Mutating a minibinder against a DUF5678 domain-containing protein

The starting design is a 77-residue minibinder that lays its third strand along the target, a DUF5678 domain-containing protein from candidate phyla bacteria.

Target sequence, possibly one domain of the protein: MSHLTDGDRNKLADVLYDKYGKPLEKEHWGEFVAISPKGKSIVAPTLLEAMRKATAKFGRGNFLFKVGPRVVGTAL

Starting binder: MLDVVINSARTVKEGDEYVLRVDALLRLDGQYIKADLLAKTKKGRPVTKAVVRRAVMRYLRTQKLDSDVRMRFFALQ

Structures and outcomes alike are computed, so every statement about binding is a prediction from a modeled interface, not a measurement.

Binder G30, Y32 and K34 form backbone hydrogen bonds with target G61, N62 and L64. Further along, binder D36 and L38 pair with the target's C-terminal tail. Binder L28 and Q31 rest against target M51, while binder N7, L25 and R72 meet the helix carrying target D6, R9 and N10. Each variant is compared with its parent, the best design so far.

The first variant carries Q31H and F74L, and it ranks higher than the start. Binder H31 keeps glutamine's hydrogen bonds to target T55 and N62, loses the one to G59, and adds contact with A54 and R60. Binder F74 lay against target G7, whereas L74 only grazes D6. The ring at 31 may fill its site better, though neither mutation is tested alone. Both carry forward.

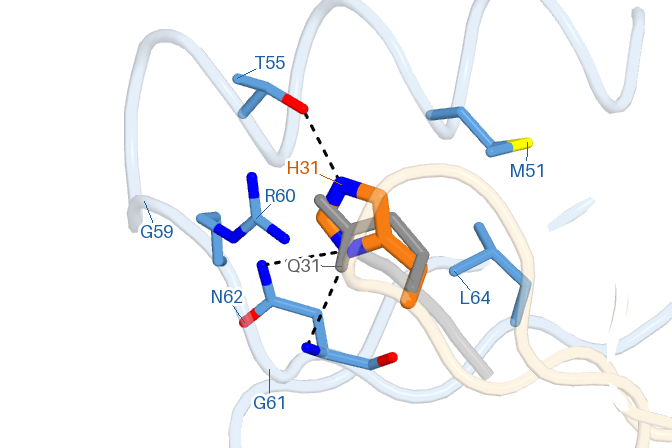
Q31H near target M51, T55, R60 and N62, with the old side chain gray, the new one orange and target residues blue. These views use one predicted model apiece and draw its polar contacts as dashes; the description keeps to bonds found in a majority of the models.

Adding L38D and R58E is predicted to strengthen binding. Binder L38 leaned on target V71; D38 forms a salt bridge with target R70, and its backbone partners shift from V72 and T74 to V71 and G73. Binder V22 and D23 also engage R70, although binder K34 loses its links to target N10 and D14. On the binder helix, position 58 moves from target A75 to T74. The added negative charge plausibly suits the tail's arginine. This variant becomes the parent.

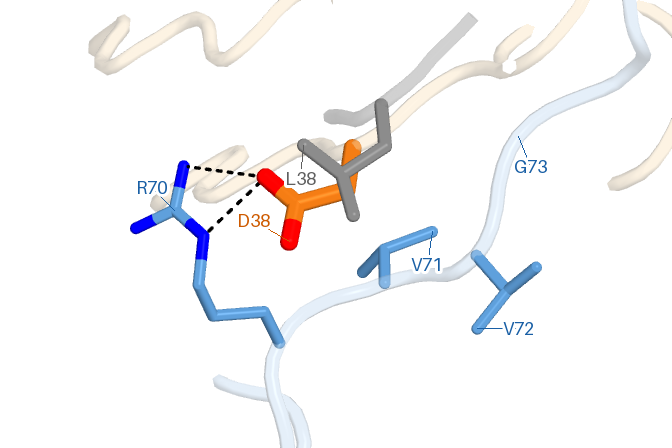
L38D beside target R70, V71, V72 and G73.

With Y32E and L74K, predicted affinity decreases. Binder E32 and K74 form salt bridges with target R9 and D6, respectively, but the tyrosine's packing against target M1 and R9 disappears, and binder H31 loses some contacts. Exposed ion pairs may not repay the loss of an aromatic ring. The parent stays.

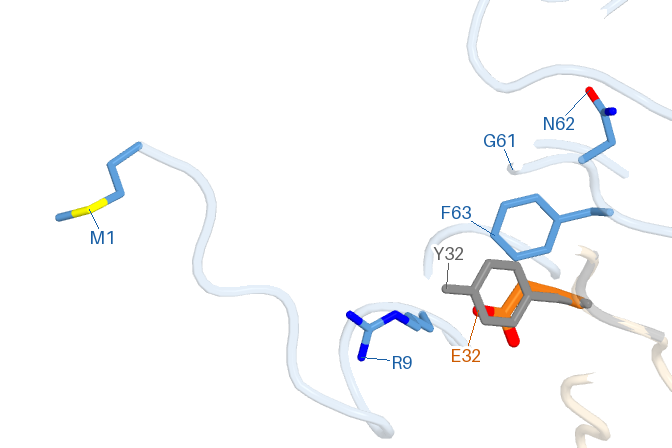
Y32E among target M1, R9, N62 and F63.

D38P ranks far lower. Proline has neither a charge nor a backbone NH, and position 38 loses both its salt bridge to target R70 and its backbone pairing with V71 and G73. These losses probably explain the drop, and aspartate is retained.

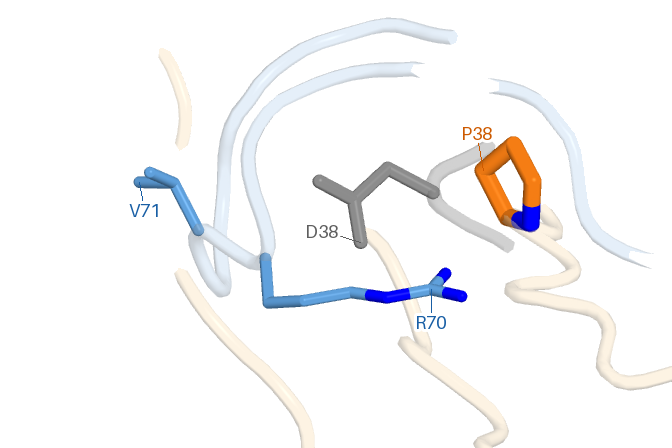
D38P next to target R70 and V71.

Together, Y32F and K34L are expected to hurt greatly. In the parent, both positions pair with the target backbone, with binder Y32 against target F63 and binder K34 against F65. The variant cannot be placed reliably on the target, so there are no new contacts to explain the result.

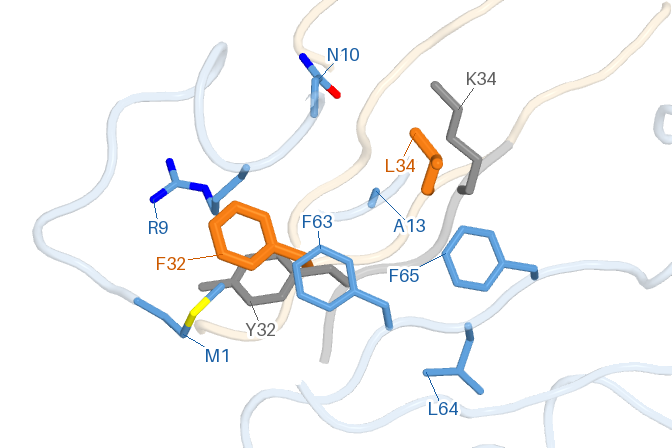
Y32F and K34L, laid onto the parent's pose, near target R9, F63, L64 and F65.

The pair K34W and T41M is predicted to weaken binding sharply. Binder W34 keeps lysine's contacts with target L64 and F65 and also reaches N10 and A13. However, binder positions 41 and 20 both lose target L76. The bulky indole may shift the binder, or the loop mutation may release the tail. Neither is kept.

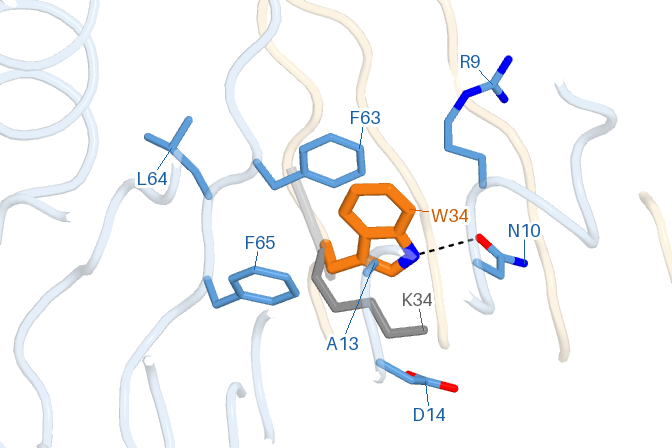
K34W among target N10, A13, L64 and F65.

A39G lowers predicted affinity. Binder A39 touched target G73 and L76, while glycine only brushes A75. Binder V22, D23 and L37 lose their bonds to target R70, although binder K34 regains N10 and D14. Removing the methyl group likely costs packing and loosens the strand.

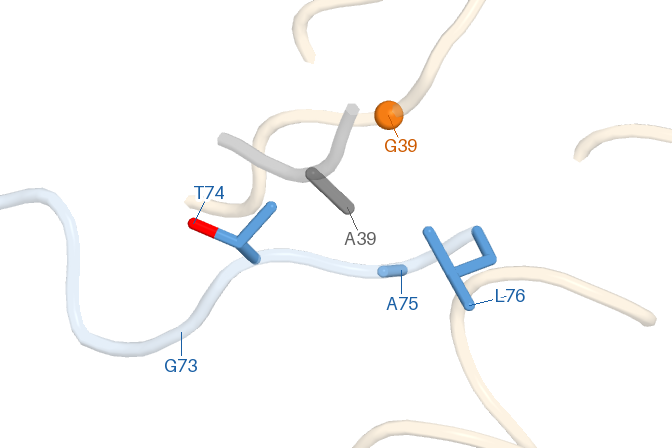
A39G beside target G73, T74, A75 and L76.

The variant with K40R and E58A ranks lower. The backbone partner of binder position 40 switches from target L76 to A75, and alanine at 58 gives up glutamate's contact with target T74. Binder D23 and L37 lose their bonds to target R70, suggesting a less well seated tail. The parent is unchanged.

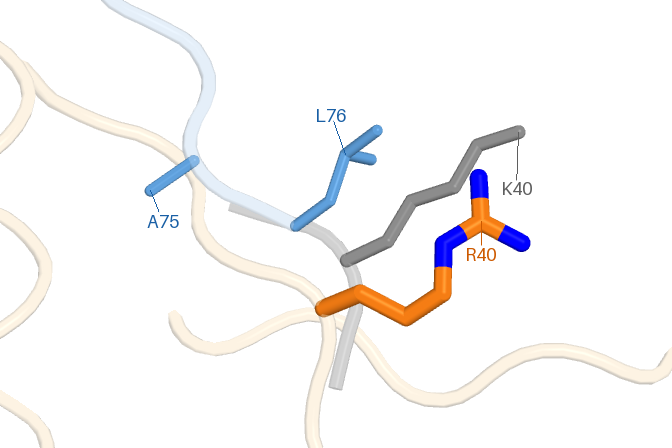
K40R near target A75 and L76, with the parent laid onto the variant's pose.

Y32F alone leaves predicted affinity about the same. Binder F32 loses target M1 but retains R9, F63 and the backbone pairing, so the hydroxyl appears dispensable. This points to K34L, alone or in combination, as the source of the earlier pair's large drop. The parent keeps tyrosine.

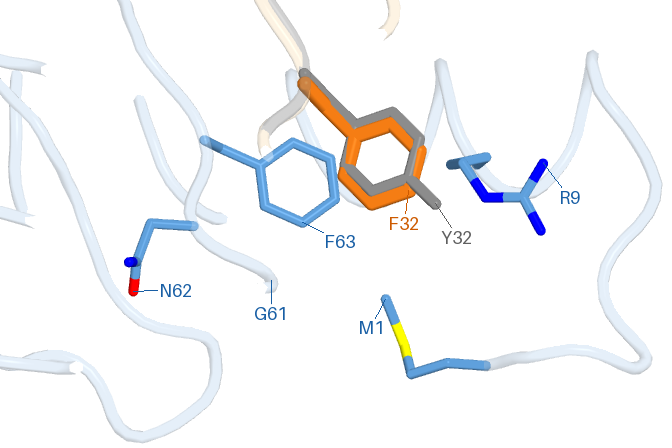
Y32F with target M1, R9, N62 and F63.

Predicted affinity falls steeply with K42S and Y59N. Binder K42 had only a glancing contact with target L76, and serine has no steady partner. Binder Y59 covered target V71, whereas N59 meets G73. Binder D23 also loses target R70 and sits near the like-charged D14. Losing the ring at 59 is a plausible cause, but it is not isolated.

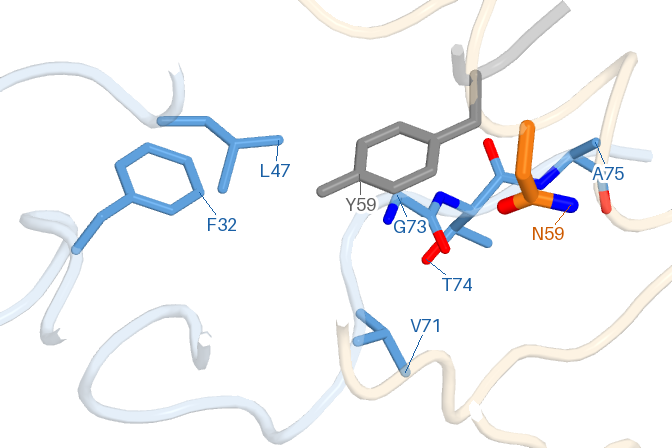
Y59N near target F32, L47, V71 and G73.

R54Q and A55G, both in the binder helix, are expected to hurt. Binder A55 rested on target L76 and R54 skimmed it; neither replacement holds a steady contact. Glycine may also destabilize the helix beside the tail. Both are dropped.

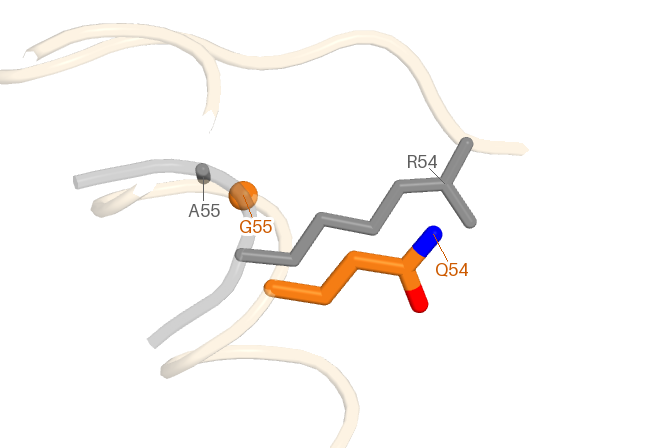
R54Q and A55G, with the parent laid onto the variant's pose and no target residue close enough to draw.

Combining L25F with R54G ranks far lower. Binder F25 lies against target R9 just as leucine did, and G54 loses a marginal contact with target L76. The salt bridge from binder R72 to target D6 disappears, while binder D36 gains one to R70. These changes hardly explain so large a drop; glycine in the helix or crowding at 25 may strain the fold.

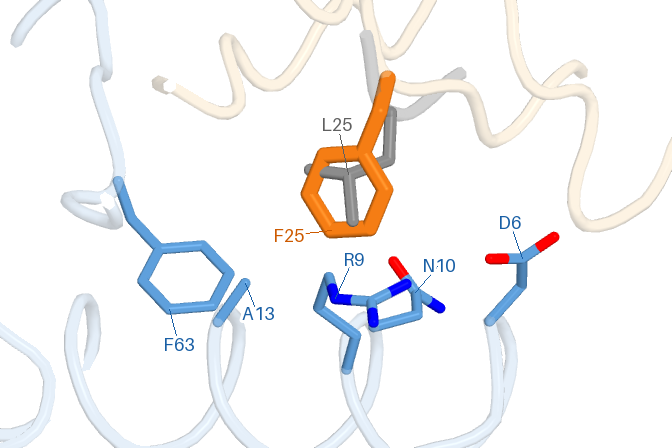
L25F among target D6, R9, N10 and A13.

A39H with R72K makes little difference to predicted binding. Binder H39 keeps alanine's contacts with target G73 and L76 and adds a hydrogen bond to the T74 backbone. Binder K72 preserves the salt bridge to target D6. Both sites seem to tolerate replacements that do the same job, and the parent stands.

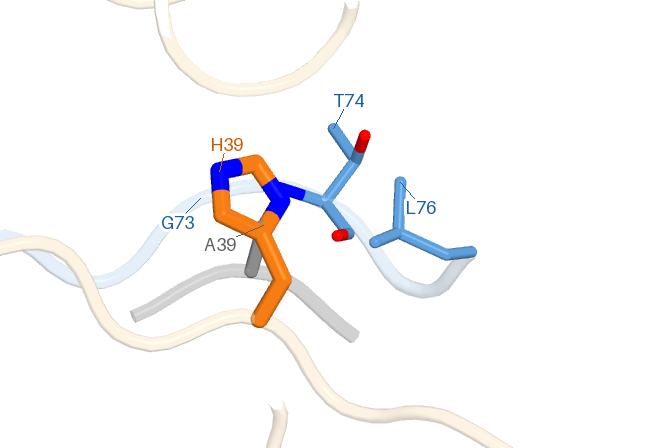
A39H beside target G73, T74 and L76.

N7D and R21L are predicted to weaken binding substantially. Binder D7 still touches target N10 but loses asparagine's hydrogen bond. Leucine at 21 removes a positive charge near target R70, along with the contact itself, and binder D36 loses its backbone pairing with target V71. Any relief from repulsion seems outweighed by these losses.

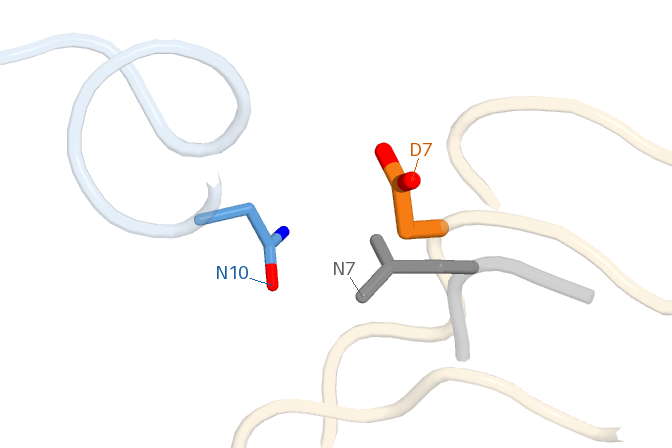
N7D next to target N10.

A55L ranks far higher. Binder A55 contacted target L76, yet leucine only grazes G73. The gains appear elsewhere: binder V51 now meets target L76, binder E58 bonds to the backbone of target T74, and binder I33 reaches target M51. The larger side chain may act indirectly, adjusting how the helix sits against the strands and tail. This variant becomes the parent.

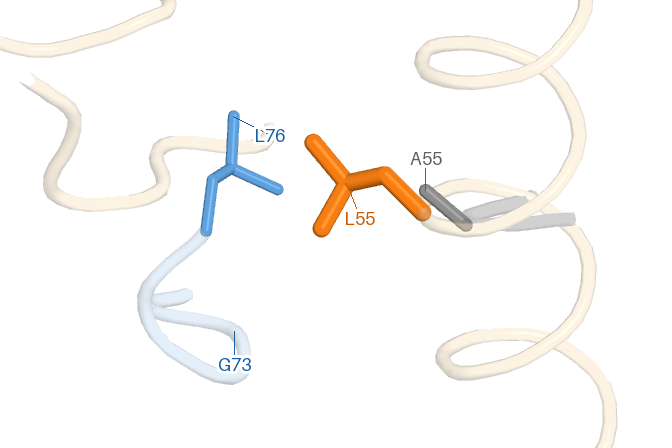
A55L near target G73 and L76.

On that parent, D38E and Y59F greatly decrease predicted affinity. Binder E38 keeps the charge but loses the salt bridge to target R70, and its backbone partners slide from V71 and G73 to G73 and A75. Binder F59 trades target V71 for L47 and V72, while binder L20 and R21 lose the tail. The longer acid may not fit the parent's pairing, though Y59F could contribute. Neither is kept.

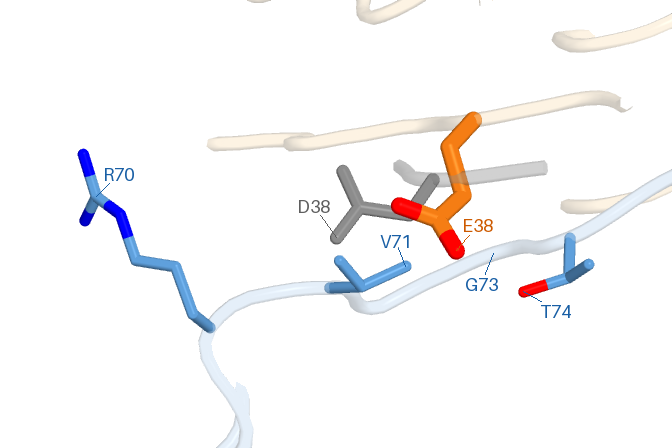
D38E beside target R70, V71, G73 and T74.

The best design overall is the A55L variant, which also carries Q31H, L38D, R58E and F74L. It ranks far higher than the start, and its interface is confidently predicted.

Final binder: MLDVVINSARTVKEGDEYVLRVDALLRLDGHYIKADLDAKTKKGRPVTKAVVRRLVMEYLRTQKLDSDVRMRFLALQ

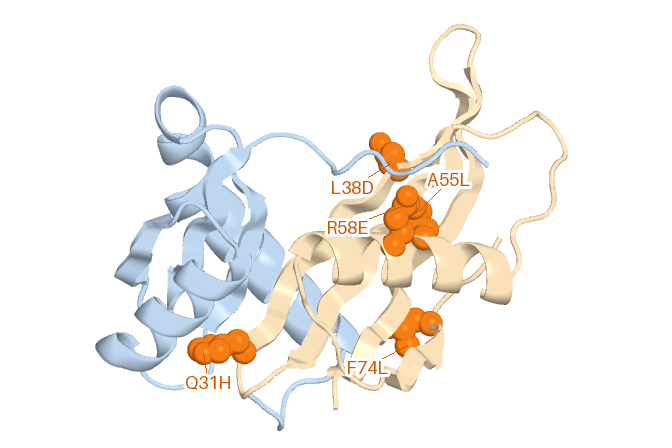
The final complex, with the target pale blue, the binder pale orange and side chains that differ from the start as orange spheres.

The predictions favor a binder whose third strand pairs with target N62 and L64 and continues along the tail to L76. On that strand, they favor a polar ring at 31 facing target T55 and N62, an aromatic at 32 against target R9 and F63, lysine at 34, aspartate at 38 for target R70, and at least a methyl group at 39. On the binder helix, leucine at 55 is the clearest single gain, accompanied by glutamate at 58 and tyrosine at 59. Asparagine at binder 7 and a positive charge at 72 suit target N10 and D6. Many of these preferences come from paired mutations and remain tentative.

The predictions disfavor proline or glycine in the pairing strand and, less certainly, glycine in the helix, an acid at 32, and leucine or tryptophan at 34. New contacts elsewhere generally do not make up for a looser hold on target R70 and L76.